Client: The target is a bacterial beta-ketoacyl synthase N-terminal domain-containing protein: MNKFFITAHNCVTAADACGARLGTRFRRMDLSSQLALLAVESFAPHFESTPRDRVAIVLAARAGSLPTDVNFWEGRNAAGGLSPTIFTYTLPSAGIGEIAIRHRLTGPNLCFVGDSRDVLVEAKDFLRRNEADACVCVFVDVASPAFRKMIGCTEAAKATAALLQRNGPGLPANEFNLLSV

The starting nanobody, numbered sequentially, is: QVQLQESGGGLVQPGGSLRLSCAASGRTYSRYVDGWFRQAPGKGREFVASIRNRDGDTDYTDSVKGRFTISRDNAKNTMYLQMNNLKPEDTATYYCARSYSSILTTSGHLYQHWGQGTQVTVSS

Co-folded model of the target and the binder:
């Protein structure tokens, strides 16, 4: 059953973050946060038709690229706040907060380590349960240079993002693969 | 949707000047960055300059700093690139582009809308 649409999508790399200018705050962010924020930046026109507390954020980091201590969090926050998040030094955990702050998104959000397909599963669930009307979906792969060398990975650090909504125009969500953008 | 059209290209001697224009028409969004990119034959497209509509902040690639000036006339919905002291290496097709972003970016794939291009040739 295809009820949802991808109305925007983007892919950004470490080179994109290097060439981007947003002031000293952006330059101080870790790479994962920079990539996540940059990937979502052009989605802003799509937010104007949806109340900010009805836009969810789901962000995942690639499974198996970092040691992980995955924690699920729940919630709806007071205006301007975020649900509690458990941090580890191996997770790109700041990115979801930077997106929420910059775009004033006060809906539910979820951060985990996992597969990019799980991002869309969780995003659809927010919409099915009527907890959101749109969801910003982000998948981040920022394995350290040392870790990439250890596992033989040649891909540069990147983030892919998509905006899931109830209505088009856009790609039907069941035809979209977050990694193939 | 927004449509972008470049004009003002041509043939000029080294040391000369040109001003490129990029007229925007159609539906627009209140927050955007406009940019100029260029592509020489057989080479990839490269960033030249960008300007943010909200505050007029600008960025330039190093090879054009001090020679090129990007600007915008909001009343005409037109962006300009003033190119002074032109050099043979400035020879390229010049494209204007728009990104719906408040981040000045040099990455062409982050721009959603593009013009058709205008040729600039610098030779004696």

Consultant: Every structure and outcome here comes from computational prediction, not measurement.

Client: In the binder's CDR3, Ser102 hydrogen-bonds to the target's Glu41 and Arg102. Is predicted binding tighter or looser after S102G?

Consultant: Tighter, so this mutant becomes the reference, our running best. Gly102 gives up the side-chain hydrogen bonds but keeps the backbone one to Glu41. Glycine's small size or flexibility may help the loop settle against that helix.

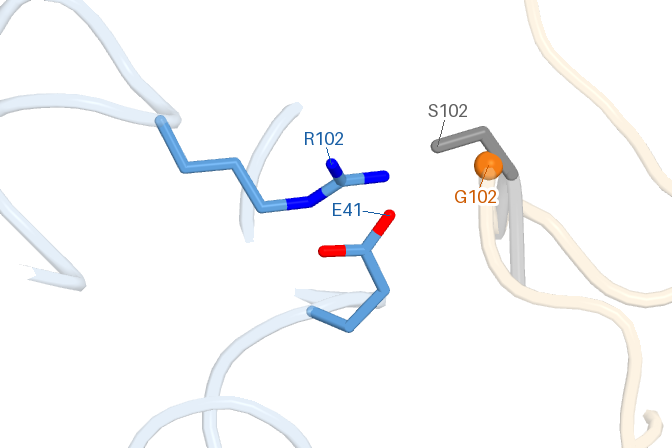
S102G beside target Glu41 and Arg102, with the old side chain gray, the new one orange and target residues blue. Only one of the repeated predictions is pictured each time, with dashes for its possible hydrogen bonds; the text goes by what most predictions agree on, which may be fewer bonds.

Client: Tyr29 in CDR1 rests on target Ala44, Pro45 and Glu48, while Ser101 in CDR3 grazes Glu41. Does Y29F+S101T make modelled binding stronger or weaker?

Consultant: Much weaker, with no reliable placement on the target. One swap removes a hydroxyl and the other adds a branch next to the backbone; either could be responsible.

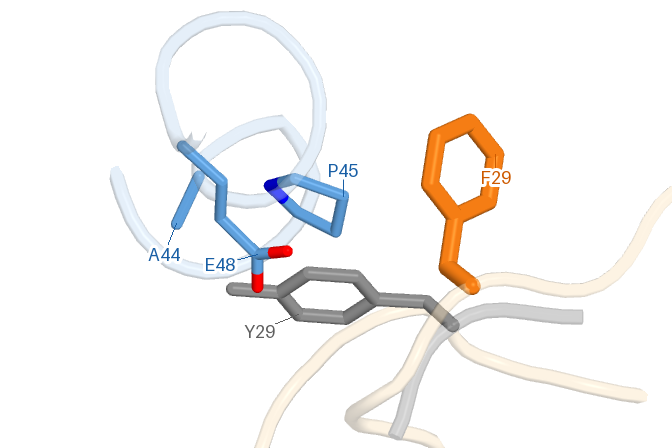
Y29F with target Ala44, Pro45 and Glu48.

Client: In CDR3, Tyr100 lies against target Pro45, and Ile103 nestles among Ala20, Leu22, Leu38 and Glu41. Explain what Y100T+I103F does to predicted binding.

Consultant: It impairs binding severely, leaving the docking uncertain. Phenylalanine may be too bulky for that largely hydrophobic patch, or threonine too short to cover Pro45.

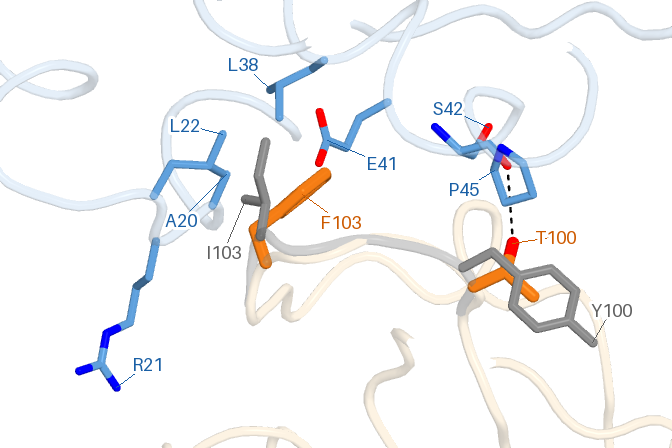
Y100T+I103F with nearby target residues, including Leu22, Leu38, Glu41 and Pro45.

Client: Leu104 in CDR3 leans on target Arg21, and their backbones share a hydrogen bond. Should we expect tighter or looser binding after L104Y?

Consultant: Far looser, and no dependable complex emerges. Tyrosine has the same backbone groups, so perhaps its large ring keeps the two chains from meeting closely.

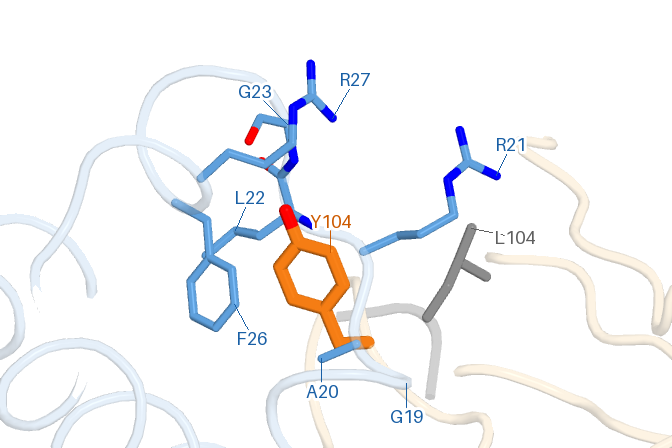
L104Y overlaid on the reference pose, near target residues including Arg21, Leu22 and Phe26.

Client: Asp59 in CDR2 also touches target Arg21, and Ser101 still brushes Glu41. Stronger or weaker predicted binding for D59T+S101T?

Consultant: Much weaker, without a trustworthy pose. Removing a negative charge beside arginine could hurt, but S101T has now appeared in two unfavorable pairs and is also a suspect.

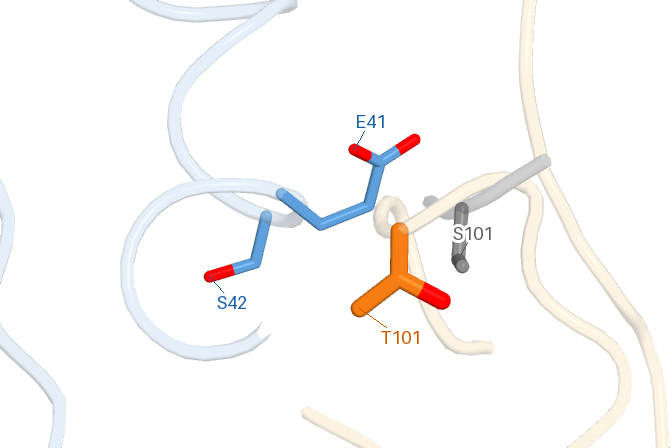
S101T with target Glu41 and Ser42.

Client: Back at Leu104, which pairs with target Arg21, what is L104V expected to do?

Consultant: Impair binding badly; the binder finds no convincing position. Since both a larger and a smaller residue fare poorly, leucine's particular shape probably matters. Valine is shorter and branches earlier, so it may not reach along the arginine's side chain.

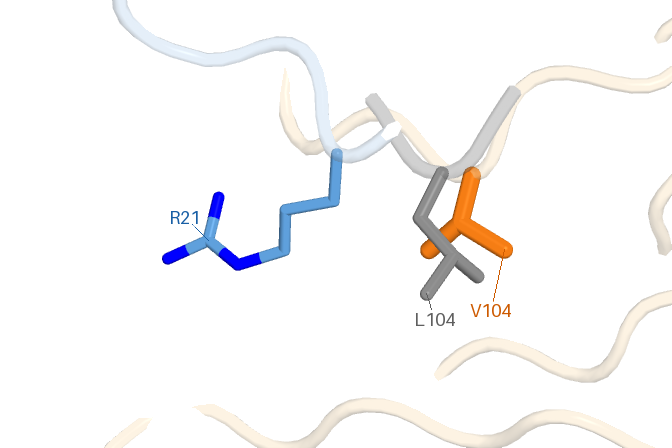
L104V beside target Arg21.

Client: The binder's Gly102 holds target Glu41 through its backbone. Tighter or looser in the model after G102L?

Consultant: Far looser, with the binding mode unresolved. Serine is tolerated here and glycine preferred, which suggests little room for a bulky side chain between the loop and the target.

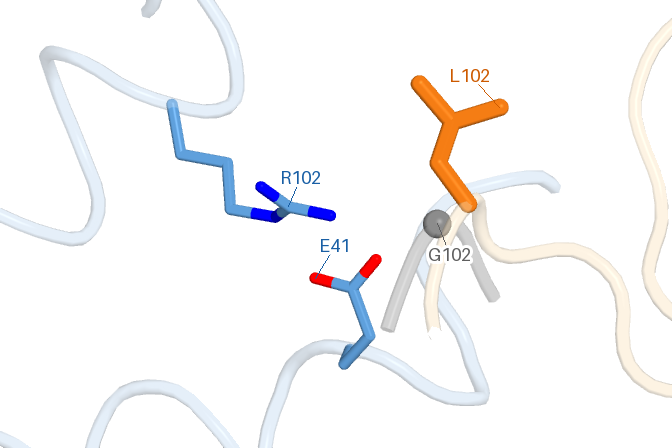
G102L with target Glu41 and Arg102.

Client: Tyr29 covers target Ala44, Pro45 and Glu48, and Asp57 in CDR2 forms a salt bridge with Arg21. Which word fits the predicted binding of Y29D+D57S, stronger or weaker?

Consultant: Weaker, by a wide margin, and no firm pose remains. Aspartate replaces a ring with a negative charge near Glu48, while serine cannot form the salt bridge. Both are plausible costs.

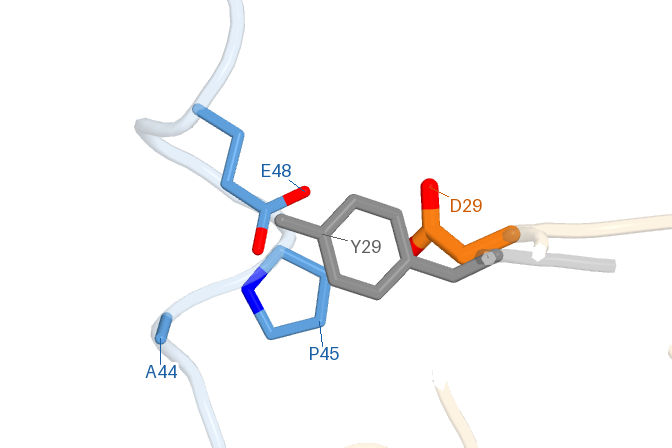
Y29D near target Ala44, Pro45 and Glu48.

Client: The binder's Tyr29 and Tyr100 both contact target Pro45. Explain the modelled effect of Y29F+Y100S.

Consultant: It impairs binding greatly, and the placement becomes unreliable. Aromatic rings often stack well on proline, so shrinking Tyr100 to serine may leave a gap, although Tyr29's missing hydroxyl could matter too.

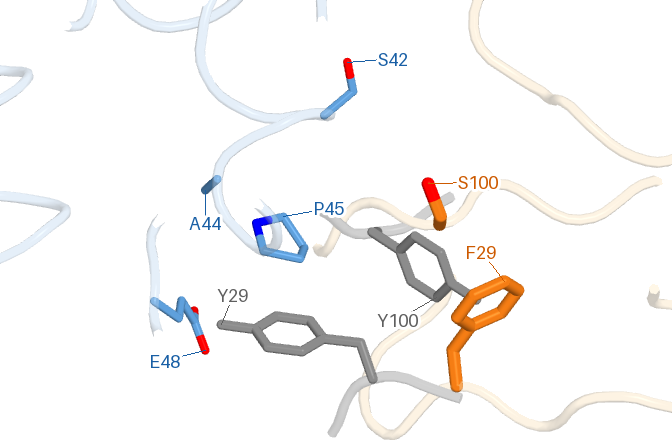
Y29F+Y100S with target Ser42, Ala44, Pro45 and Glu48.

Client: Arg54 in CDR2 makes no consistent contact with the target. Is binding predicted to be tighter or looser after R54E?

Consultant: Tighter, and the reference now carries S102G+R54E. Glu54 makes no consistent contact either, so contacts don't explain the gain. The charge reversal might act indirectly, perhaps on the loop's shape.

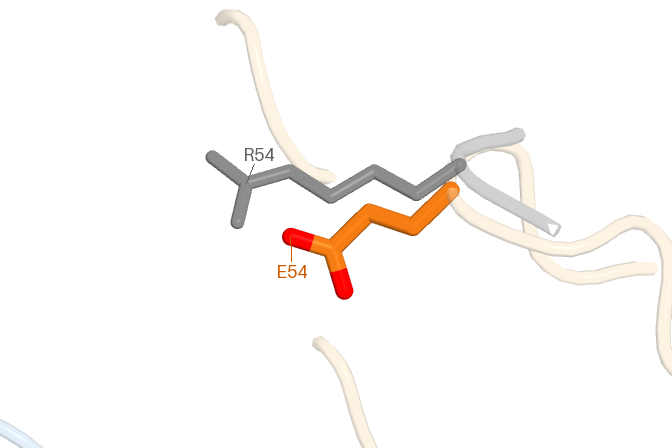
R54E, with no target residue close enough to draw.

Client: His109 in CDR3 sits against target Asp16 and hydrogen-bonds to it, while Tyr29 spans Ala44, Pro45 and Glu48. Is expected binding stronger or weaker with Y29F+H109N?

Consultant: Much weaker. Asn109 keeps the hydrogen bond, but Phe29 touches only Pro45. The binder's Leu110 also loses Asp16, though Ser101 moves closer to Glu41. Every mutant containing Y29F has fared poorly, hinting that the hydroxyl helps, but each includes another swap.

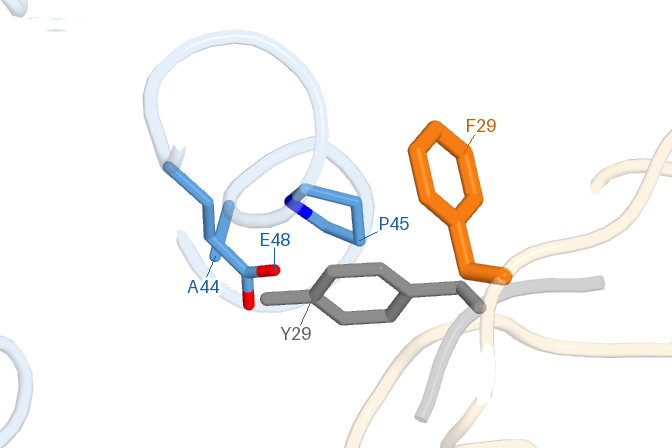
Y29F alongside target Ala44, Pro45 and Glu48.

Client: Ile103 occupies the patch around target Leu22 and Leu38. Thr106, also in CDR3, lies on Gly19 with a backbone-to-backbone hydrogen bond. What does I103L+T106D do to predicted binding?

Consultant: It impairs binding sharply, with no credible docked structure. Leucine's different branching may spoil the fit, or aspartate may be unwelcome near the target's Asp16. The pair cannot separate these possibilities.

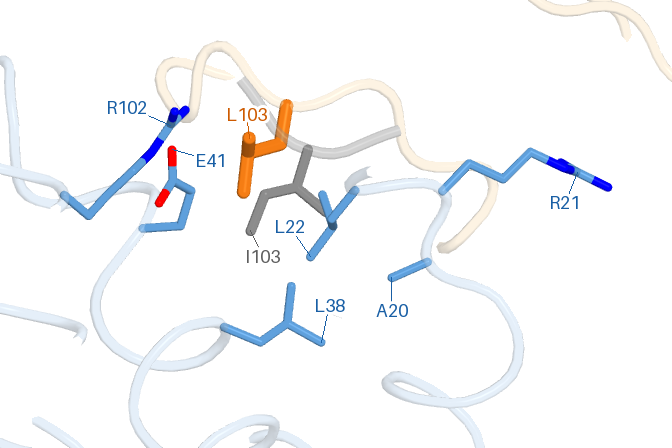
I103L among target residues including Ala20, Leu22, Leu38 and Glu41.

Client: Take His109 alone, with its hydrogen bond to target Asp16. Tighter or looser computed binding after H109I?

Consultant: Far looser, and the binder has no settled position. Isoleucine's side chain cannot donate a hydrogen bond and would put hydrocarbon against a carboxylate. A donor seems useful here, though the Asn109 mutant shows that keeping the bond is no guarantee.

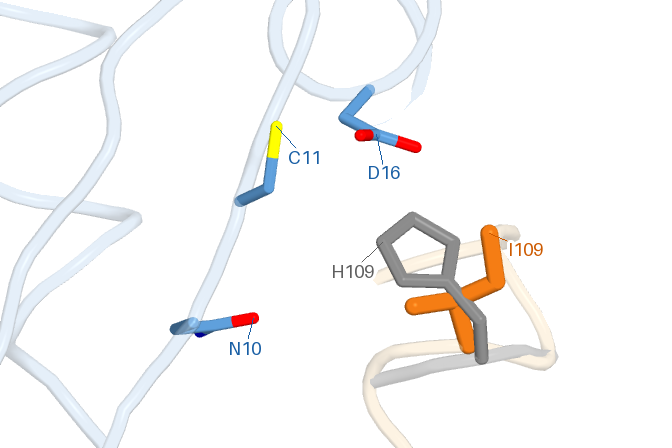
H109I superimposed on the reference pose, near target Asn10, Cys11 and Asp16.

Client: Tyr100 rests on target Pro45, and Thr106 bonds to Gly19's backbone. Stronger or weaker modelled binding for Y100L+T106K?

Consultant: Stronger, so both swaps join the reference. Yet Leu100 only skims Glu41 and Ser42, and Lys106 only skims Gly19, without the backbone bond. Elsewhere, the binder's Arg31 and Arg52 gain hydrogen bonds to the backbones of target Arg102 and Arg21, respectively, and Ser101 presses on Glu41. Tyr29 lets go of Ala44 and Glu48, and Ile103 of Ala20. The gain may come from the binder reseating itself, and neither swap can take sole credit.

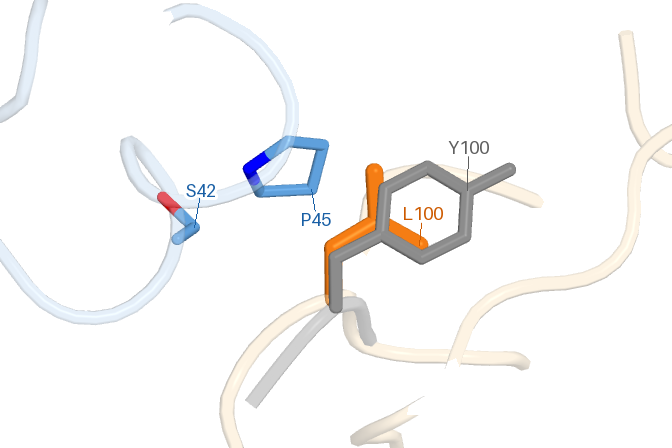
Y100L with target Ser42 and Pro45.

Client: Lys106 is now in light contact with target Gly19. Explain the predicted effect of K106L.

Consultant: It impairs binding substantially. Leu106 sits more closely on Gly19, but the new Arg31 and Arg52 hydrogen bonds disappear, along with Asp57's salt bridge to target Arg21. Lysine may support the overall seating in a way leucine cannot, so a closer local contact need not help.

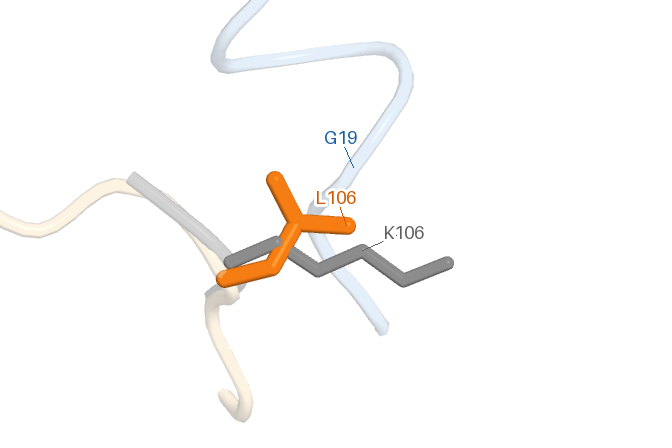
K106L next to target Gly19.

Client: Leu100 only just reaches target Glu41 and Ser42. Would L100F be expected to bind tighter or looser?

Consultant: Looser, though the drop is more moderate. Phe100 settles against Ser42 and Pro45, but the binder loses the Asp59 salt bridge with Arg21, Ser101's packing on Glu41 and Ile103's contact with Leu37. Restoring a ring here probably shifts the binder away from more valuable contacts.

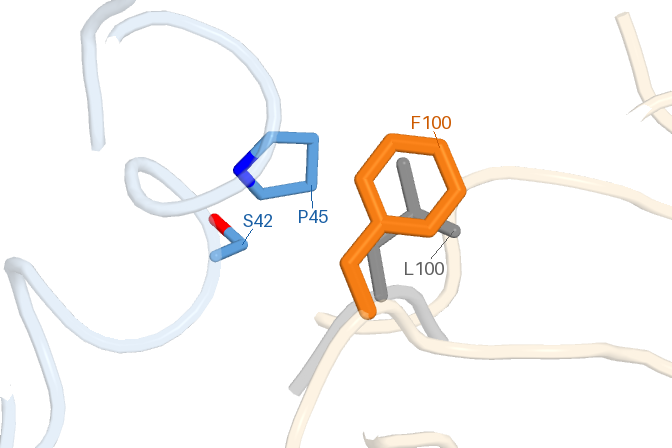
L100F beside target Ser42 and Pro45.

Client: Ser101 sits against target Glu41. Stronger or weaker predicted binding with S101H?

Consultant: Much weaker. His101 reaches Glu41 and Ser42, and Asp59 moves against Arg21. However, Arg31 loses its hydrogen bond to target Arg102, Ile103 leaves Leu37, and Leu110 leaves Val12. The larger side chain may prop CDR3 away from the hydrophobic surface, which fits a preference for something small here.

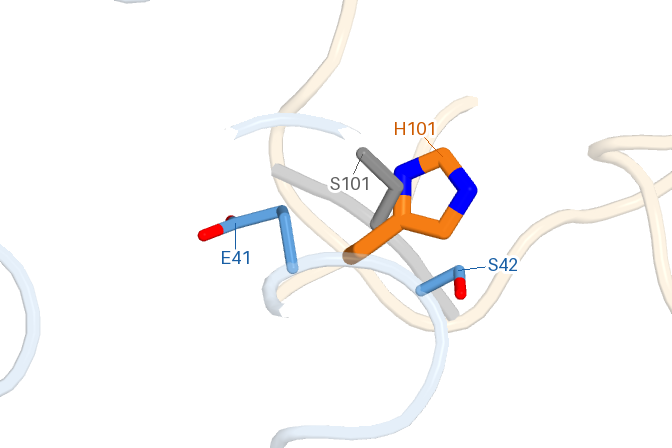
S101H with target Glu41 and Ser42.

Client: Which design comes out best overall?

Consultant: The reference carrying R54E+Y100L+S102G+T106K. Its predicted binding is far better than the starting nanobody's, and its interface is modelled with confidence. Its sequence is: QVQLQESGGGLVQPGGSLRLSCAASGRTYSRYVDGWFRQAPGKGREFVASIRNEDGDTDYTDSVKGRFTISRDNAKNTMYLQMNNLKPEDTATYYCARSLSGILTKSGHLYQHWGQGTQVTVSS

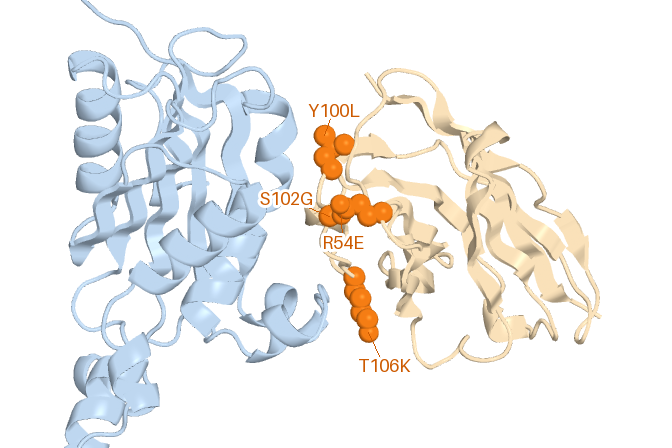
The whole final complex, with the target pale blue, the binder pale orange and side chains that differ from the start as orange spheres.

Client: What does this target want from a binder?

Consultant: The predictions favor a closely fitted CDR3. Ile103 covers target Leu22, Leu37, Leu38 and Glu41, while Leu110 covers Val12, Asp16 and Leu38, so both sites appear suited to aliphatic side chains. Small residues, Ser101 and Gly102, lie against Glu41. Leu104 pairs with Arg21, and hydrogen-bond donors at binder positions 107 and 109, serine and histidine, meet Asp16.

Around that loop, the favored design engages target Arg21 through CDR2, with salt bridges from Asp57 and Asp59 and hydrogen bonds from Arg52 and Thr58. In CDR1, Tyr29 rests on Pro45, Arg27 pairs with Glu48, and Arg31 bonds to the backbone of target Arg102 despite their like charges. Glu54 and the combination of Leu100 with Lys106 are also favored, apparently through indirect effects.

The predictions argue against bulk at binder positions 101 and 102, tyrosine or valine at 104, leucine at 106, isoleucine at 109 and phenylalanine in place of Leu100. Swaps at 29, 57, 59 and 103 fare poorly too, but only ever appear in pairs, so that evidence is less certain. Above all, they disfavor extra local packing that costs the binder its contacts elsewhere.